Target: phosphomevalonate dehydratase small subunit-like domain-containing protein, from Pseudomonadota.

Target sequence: MTRELSCHIGIGPQTEGIALVADDNFSARYDLDRIQGVFSRPQHKLYGQSYRDVILVLNTAKGGVATAWMLYEMTSRHIAPKAILLNQANTILAQGAALANMAMVDRFEEGDVTTLIKTGEHLIVNPALGRVTITSRV

Starting minibinder sequence: SIEEDMRLFRKLVNKHLKKVVKELEGKSDEEKDEIADRIEEEFKKAAIKLLKDNNINIEDYKHDLDLD

Here is the predicted structure of the unmutated complex.
Amino acid sequence: MTRELSCHIGIGPQTEGIALVADDNFSARYDLDRIQGVFSRPQHKLYGQSYRDVILVLNTAKGGVATAWMLYEMTSRHIAPKAILLNQANTILAQGAALANMAMVDRFEEGDVTTLIKTGEHLIVNPALGRVTITSRV
Amino acid sequence: SIEEDMRLFRKLVNKHLKKVVKELEGKSDEEKDEIADRIEEEFKKAAIKLLKDNNINIEDYKHDLDLD
Repeated sequence: MTRELSCHIGIGPQTEGIALVADDNFSARYDLDRIQGVFSRPQHKLYGQSYRDVILVLNTAKGGVATAWMLYEMTSRHIAPKAILLNQANTILAQGAALANMAMVDRFEEGDVTTLIKTGEHLIVNPALGRVTITSRV
Repeated sequence: SIEEDMRLFRKLVNKHLKKVVKELEGKSDEEKDEIADRIEEEFKKAAIKLLKDNNINIEDYKHDLDLD
């Protein structure tokens, strides 16, 4: 059945896609191979998995202005996630998401987002309304 | 105030993001990584100075600055 989660008003457009979830952090610079479109750091829980066209659901974000810009670059190359859902974003990455026109939300009222969503679930992310809808399928 | 501190920080972030965009236009992938590394270091130094000059607690920004 459909479930709705509430978060802070976020950045970027409404989008939808399939969730890829881990209790781990996000760093576009250090965790990703931005050419192959995969998680490339061996210690990352998503190591080896593609982030292309998924909705990433992770704990927090790391990185500075170079990392924030890489969101723009990834989107320009069409090798990017559709959205990034976090327990806590940082200010720099939020500005990068705005630059990239990439959907990003954080701080869910229901708790730890990495436990609320499962890999493979279909999501509709509406940053302007602070809402994530988990559609139907078990 | 906390709101004023965050506004100053966001302004600095936006300044350096615009610099990255301008300097990376037309560059190779290797050149982009090198330029981004330099601007990242410039940003960190400028951010620490901004915090100190305005008596802003650096502990409140360690997450944003990726400091240990």

All structures and effects on binding described here are computed predictions rather than measurements.

## Candidate 1: His63→Phe

The swap His63→Phe, in the binder's third helix, is predicted to improve binding. Histidine rests only against the target's Asn90, while phenylalanine also reaches Thr60 and Gln88, suggesting that a larger, nonpolar ring fits these loops better. The binder's N-terminus also gains contact with the target, while its Phe9 loses contact. This becomes the baseline.

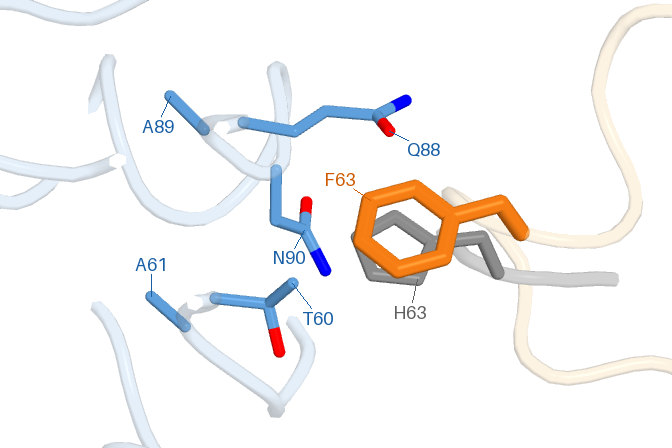
His63→Phe, with the old side chain in gray, the new one in orange, and target residues including Thr60, Gln88 and Asn90 in blue. These views use one predicted model apiece and draw its polar contacts as dashes; only those that persist from model to model count as bonds in the text.

## Candidate 2: Val13→Ile

With Val13→Ile in the first helix, the design is predicted to bind worse. Both side chains meet the target's Ile92 and Gln95, so the extra carbon finds no new partner. The binder's Ile2 loses contacts, but nothing local explains the result. The baseline stays.

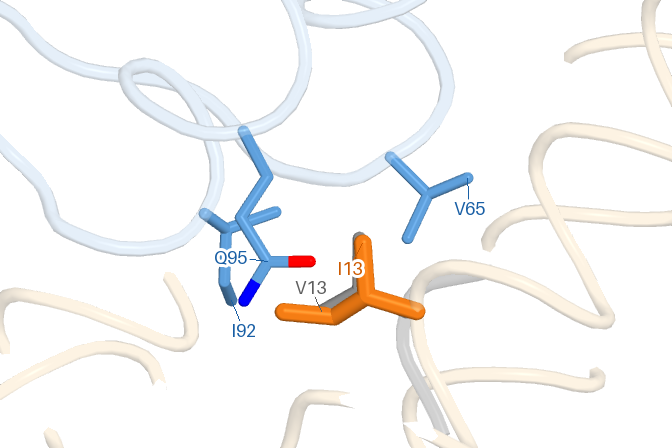
Val13→Ile beside target residues Val65, Ile92 and Gln95.

## Candidate 3: Met6→Glu

The predicted effect of Met6→Glu, in the first helix, is negative. Methionine lies against the target's Ala94 and Gln95, with a backbone hydrogen bond to the latter, whereas glutamate only grazes Thr91. A charged group probably substitutes poorly for this nonpolar packing, and the binder's N-terminal contacts go too. Met6 is kept.

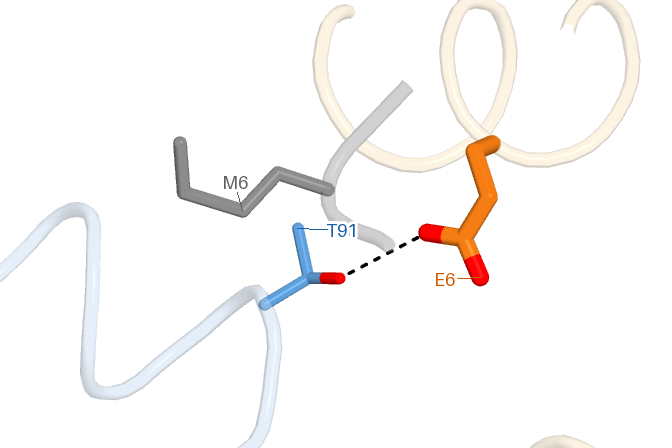
Met6→Glu near target Thr91, with the old binder laid onto the new pose.

## Candidate 4: Leu24→Thr

Leu24→Thr, late in the first helix, is predicted to be beneficial. Both residues touch the target's Trp69, but the pose shifts. The binder's Phe9 regains target Thr91 and Ile92, its Leu17 regains target Gln95, and its N-terminus lets go. The benefit may come from the smaller side chain allowing the helix to settle differently. Thr24 joins the baseline.

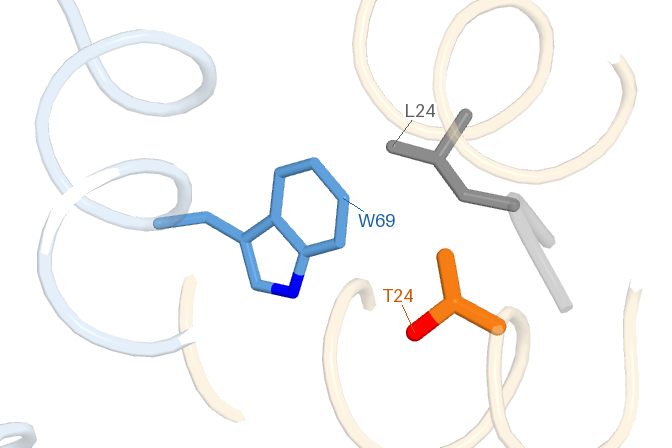
Leu24→Thr next to target Trp69.

## Candidate 5: Glu40→His

Glu40→His, in the second helix, is predicted to impair binding severely. Glutamate forms a salt bridge with the target's Arg29 and a hydrogen bond to its Ala66 backbone. Histidine stays against Gly64 and Ala66 and hydrogen-bonds to Arg29, but loses the charge pairing and the backbone bond. The site appears to favor a carboxylate, which suits the exposed amides at the start of a target helix. Glu40 stays.

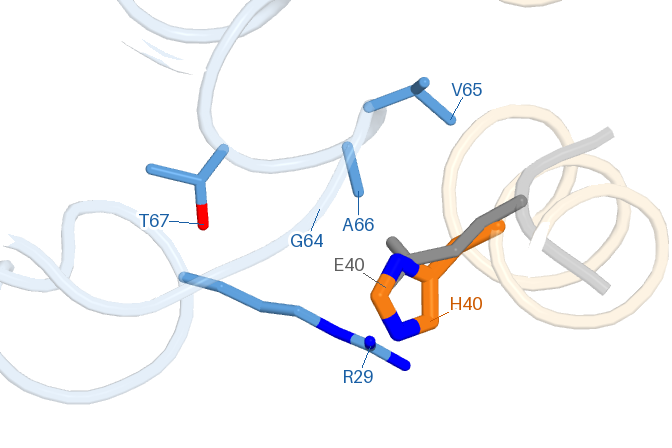
Glu40→His among target residues Arg29, Gly64, Val65 and Ala66.

## Candidate 6: Asp37→Glu

The second-helix swap Asp37→Glu is predicted to be neutral. Either acid forms a salt bridge with the target's Arg29, so the added length seems to be accommodated without offering anything new. The baseline is unchanged.

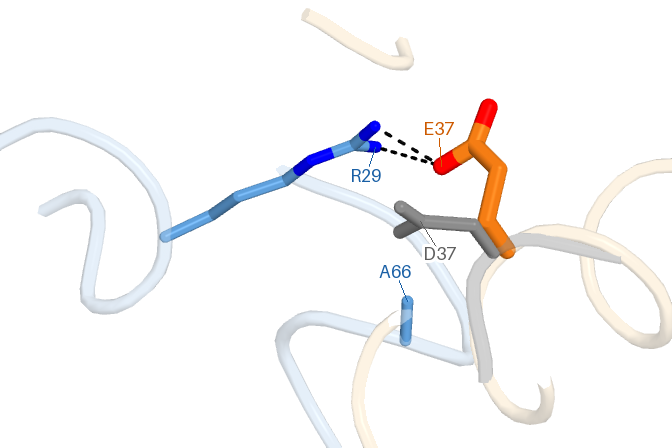
Asp37→Glu with target residues Arg29 and Ala66.

## Candidate 7: Glu40→Phe and Asp66→Asn

Together, Glu40→Phe and Asp66→Asn are predicted to be strongly deleterious. In the baseline, Glu40 bonds to the target's Arg29 and Ala66 backbone, while Asp66, in the binder's tail, touches target Gly63. The variant cannot be placed reliably, so its contacts are unknown. Losing the Glu40 carboxylate is a plausible cause, given candidate 5, but the swaps are not separated. Neither is kept.

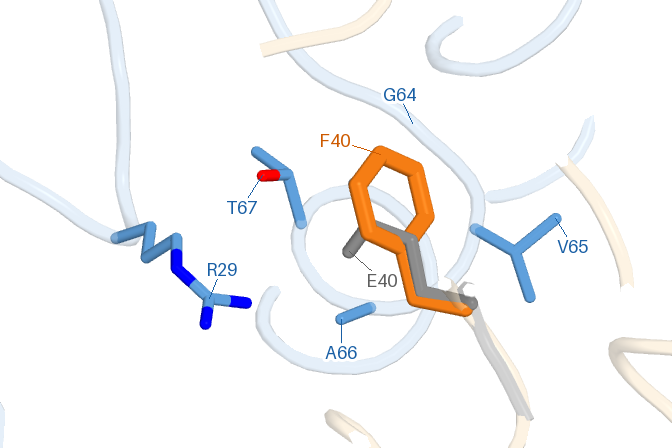
Glu40→Phe laid onto the earlier design's pose, near target Arg29, Gly64, Val65 and Ala66.

## Candidate 8: Asp37→His

Asp37→His leaves predicted binding about the same. Histidine rests against the target's Arg29 in place of the salt bridge, which suggests that this charge pair matters little or that the ring's contact compensates. The baseline retains Asp37.

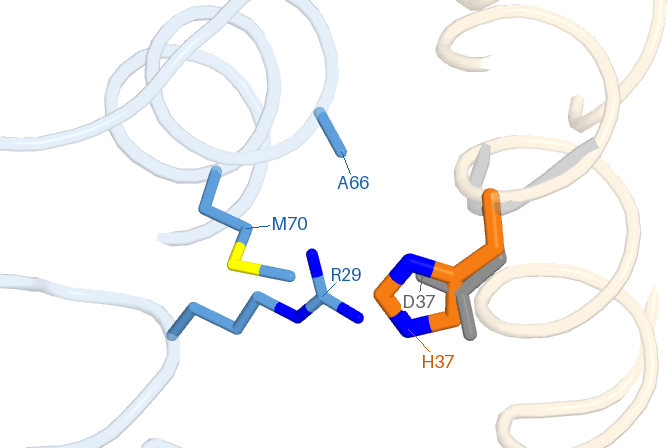
Asp37→His beside target residues Arg29, Ala66 and Met70.

## Candidate 9: Val13→Ile and Asp64→Glu

Combining Val13→Ile with Asp64→Glu gives a design predicted to bind far better. Ile13 adds the target's Thr91 to valine's partners, Ile92 and Gln95. In the third helix, Glu64 keeps the hydrogen bond to the Thr91 backbone and moves its packing from target Asn90 and Ile92 to Thr91. The binder's Phe63 also picks up target Thr60, Gln88 and Ala89.

Val13→Ile alone is unfavorable on an earlier baseline, so the gain may reflect Glu64, the pairing, or the pose that comes with Thr24. Both swaps enter the baseline.

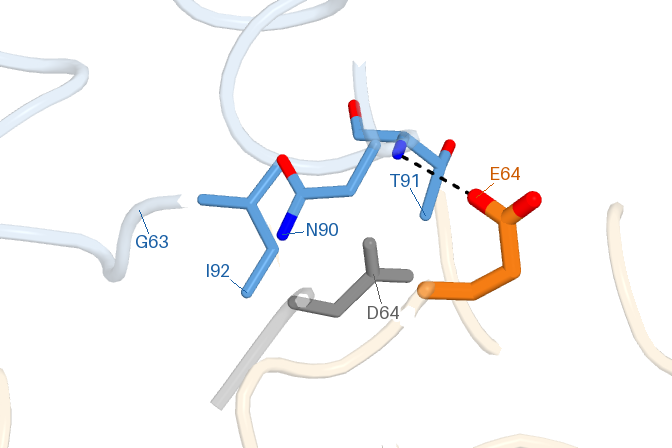
Asp64→Glu with target residues Gly63, Asn90, Thr91 and Ile92.

## Candidate 10: Phe63→Ile

Phe63→Ile has a negative predicted effect. The ring spans the target's Thr60, Lys62, Gln88, Ala89 and Asn90, whereas isoleucine holds no lasting contact. The salt bridge from binder Asp66 to target Lys62 also disappears. Hydrophobicity alone seems insufficient without the ring's reach and flat face, and Phe63 stays.

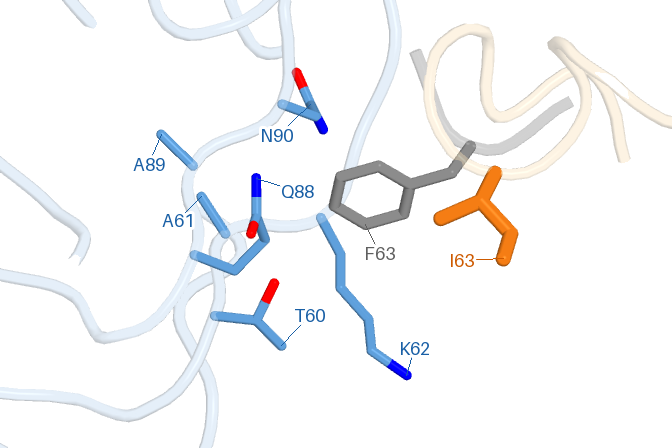
Phe63→Ile among target residues Thr60, Lys62, Gln88, Ala89 and Asn90.

## Candidate 11: Asp66→Leu and Asp68→Gln

The tail swaps Asp66→Leu and Asp68→Gln are predicted to impair binding greatly. Asp66 lies along the target's Lys62–Gly64 loop, pairing with the lysine and hydrogen-bonding to the Gly64 backbone. Leucine can make neither bond and loses steady contact. Binder position 68 only brushes the loop in either form, so Asp66 is the likelier loss, though it is not tested alone. Both swaps are dropped.

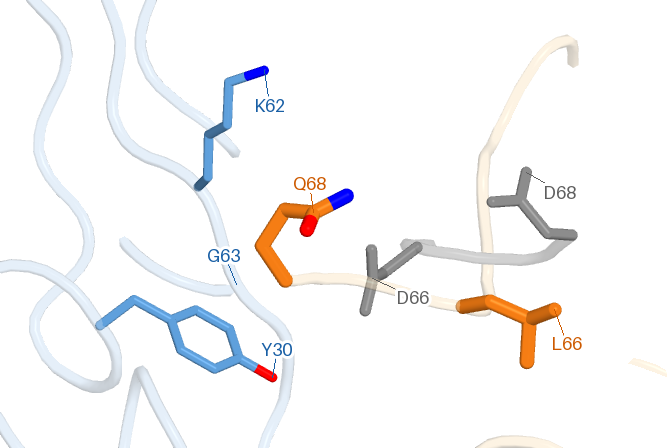
Asp66→Leu and Asp68→Gln near target Tyr30, Lys62 and Gly63, with the old binder laid onto the new pose.

## Candidate 12: Phe63→Thr

With Phe63→Thr, the design is predicted to bind worse. The ring's broad contact shrinks to a faint touch on the target's Asn90, and binder Asp66 again parts from target Lys62. New contacts from binder Asp29 to target Arg34 and Ile35 apparently do not compensate. Like isoleucine, threonine is probably too short to span the loops, and it is not adopted.

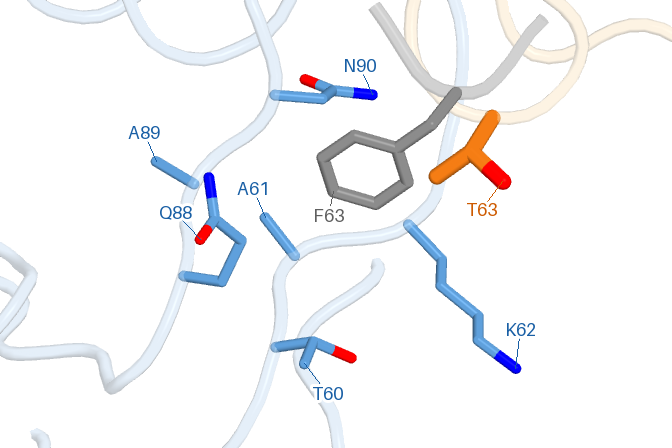
Phe63→Thr with target residues Thr60, Lys62, Gln88 and Asn90.

## Candidate 13: Ile13→Leu

Ile13→Leu is predicted to be deleterious. Leucine keeps the target's Ile92 and Gln95 but misses Thr91, while the binder's Arg10 and His16 lose target Gln95 and Val65, respectively. Since the side chains are isomers, branching probably affects how the first helix sits. Ile13 remains.

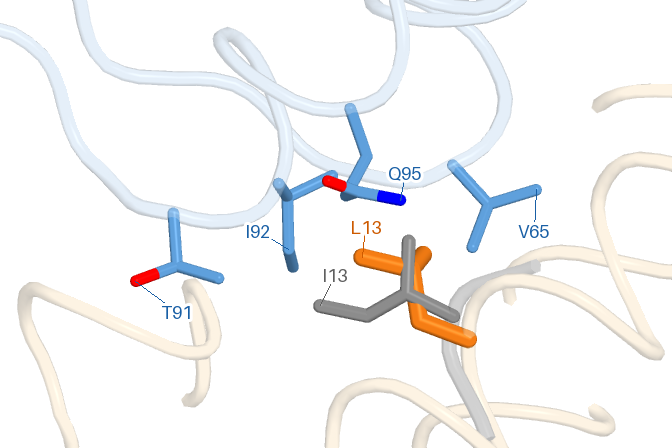
Ile13→Leu beside target residues Val65, Thr91, Ile92 and Gln95.

## Candidate 14: Leu65→Ala

The predicted effect of Leu65→Ala, in the third helix, is strongly negative. Leucine only skims the target's Thr91 and Ile92, so losing that contact hardly explains the drop. However, the binder's Glu40 and Phe63 also lose hydrogen bonds to the target, suggesting that leucine helps hold other interface residues in position. The baseline keeps it.

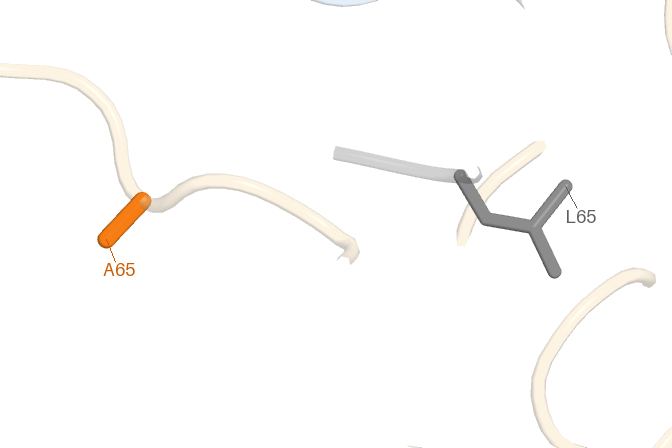
Leu65→Ala, with the old binder laid onto the new pose.

## Candidate 15: Ala36→Lys

A design carrying Ala36→Lys in the second helix is predicted to bind far worse. Alanine nestles against the target's Ala66 and Trp69. With lysine, the pose shifts and only a glancing contact with Trp69 survives at this position. There is probably too little room for a long, charged side chain, and Ala36 stays.

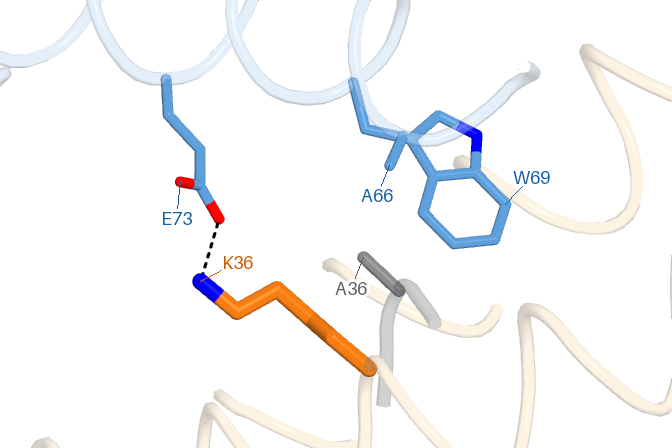
Ala36→Lys with target residues Ala66, Trp69 and Glu73.

## Candidate 16: Arg10→Lys and Glu64→Asp

The pair Arg10→Lys and Glu64→Asp is predicted to be neutral. In the first helix, lysine touches the target's Gln95 as arginine does, and Asp64 still contacts and hydrogen-bonds to target Thr91. Either acid therefore seems workable unless the swaps offset each other, which cautions against crediting candidate 9 to Glu64 alone. The baseline stands.

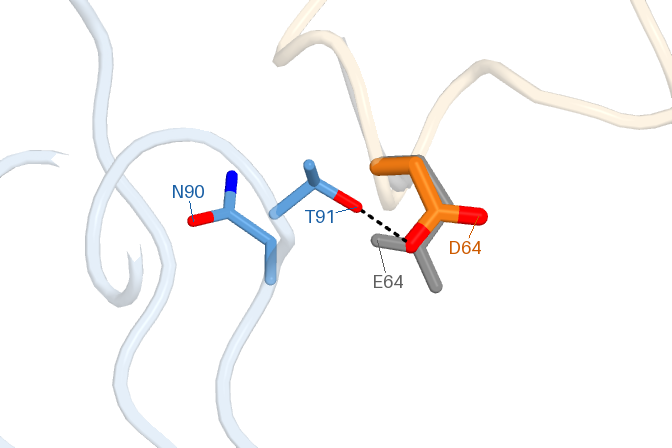
Glu64→Asp next to target residues Asn90 and Thr91.

## Candidate 17: Ile13→Tyr and Val20→Glu

Ile13→Tyr with Val20→Glu, both in the first helix, is predicted to be highly deleterious. The binder adopts a different pose. Its residue 13 leaves the target's Thr91, Ile92 and Gln95 for Val65 and Trp69, while its residue 20 leaves Trp69 to hydrogen-bond with target Tyr30 and the Val65 and Ala66 backbone. Added bulk, added charge or both probably disrupt this nonpolar helix face. Neither swap is carried forward.

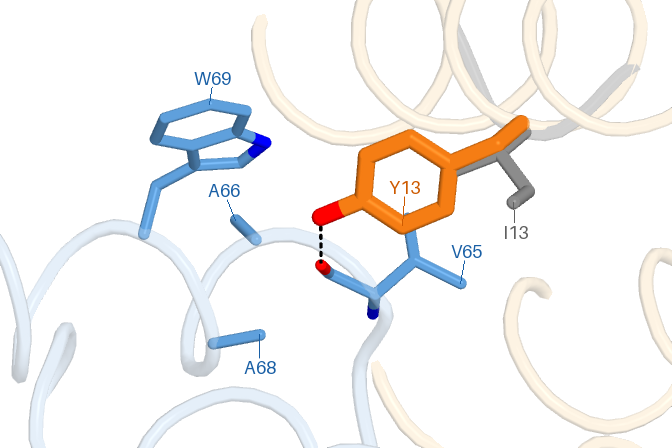
Ile13→Tyr near target Val65, Ala66, Ala68 and Trp69, with the old binder laid onto the new pose.

## Candidate 18: Arg10→Lys and Asp66→Gly

Arg10→Lys plus Asp66→Gly is predicted to impair binding. Lys10 retains the target's Gln95 and adds Thr91, but Gly66 makes only light contacts, without the bonds to target Lys62 and Gly64. Because Lys10 also appears in a neutral pair, the missing aspartate is the more likely cause. The baseline is unchanged.

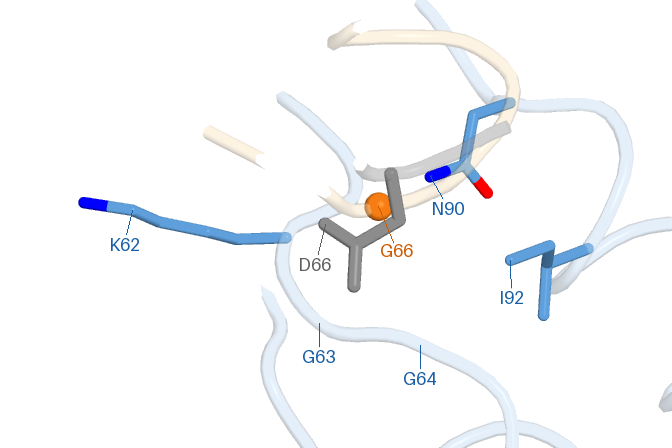
Asp66→Gly with target residues Lys62, Gly63, Gly64, Asn90 and Ile92.

## Candidate 19: Leu17→Trp and Glu64→Ser

For Leu17→Trp with Glu64→Ser, the predicted effect is sharply negative. Leu17, in the first helix, fits among the target's Val65, Ala68, Trp69 and Gln95, and Glu64 bonds to the target's Thr91 backbone. No dependable placement emerges for the variant. Tryptophan may crowd its site, or serine may fall short of Thr91, but these possibilities cannot be separated. Both swaps are dropped.

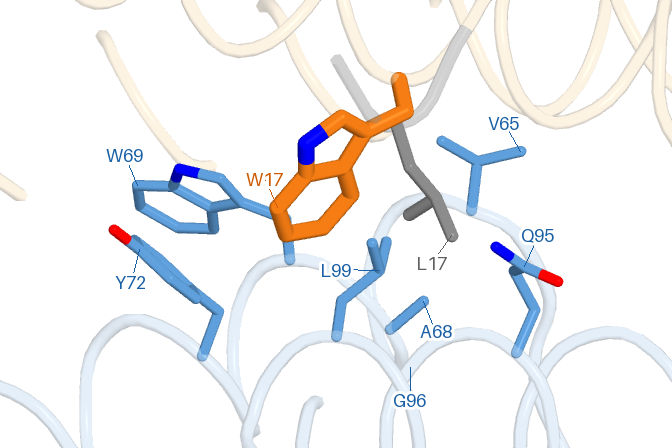
Leu17→Trp among target residues Val65, Ala68, Trp69, Tyr72 and Gln95.

## What the predictions favor

The best design is candidate 9, which carries Val13→Ile, Leu24→Thr, His63→Phe and Asp64→Glu. It is predicted to bind far better than the start, with a confidently modelled interface.

Final sequence: SIEEDMRLFRKLINKHLKKVVKETEGKSDEEKDEIADRIEEEFKKAAIKLLKDNNINIEDYKFELDLD

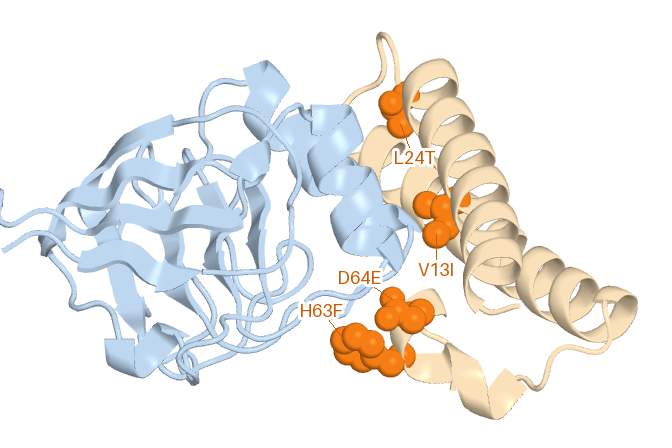
The final complex, with the target in pale blue, the binder in pale orange, and side chains that differ from the start as orange spheres.

The predictions favor a largely nonpolar first-helix face, with binder Met6, Ile13, Leu17 and Val20 covering the target's Val65, Trp69, Thr91, Ile92 and Gln95. Isoleucine is preferred to leucine at binder position 13, though its merit over valine depends on context, and threonine is preferred to leucine at 24. Against the target's loops around Thr60 and Asn90, binder position 63 does better with phenylalanine than with histidine, isoleucine or threonine.

Acids appear most valuable where they reach the target's backbone: binder Glu40 at target Val65 and Ala66, and probably binder Asp66 at target Gly64, beside Lys62. Either acid seems to serve at binder position 64, while 37 tolerates aspartate, glutamate or histidine.

On the binder, the predictions argue against removing the acids at 40 and 66, putting a long, charged residue at 36, placing glutamate at 6, or trimming Leu65 despite its slight contact. Large aromatics at 13 or 17 and a charge at 20 also look unfavorable, though that evidence comes only from paired swaps.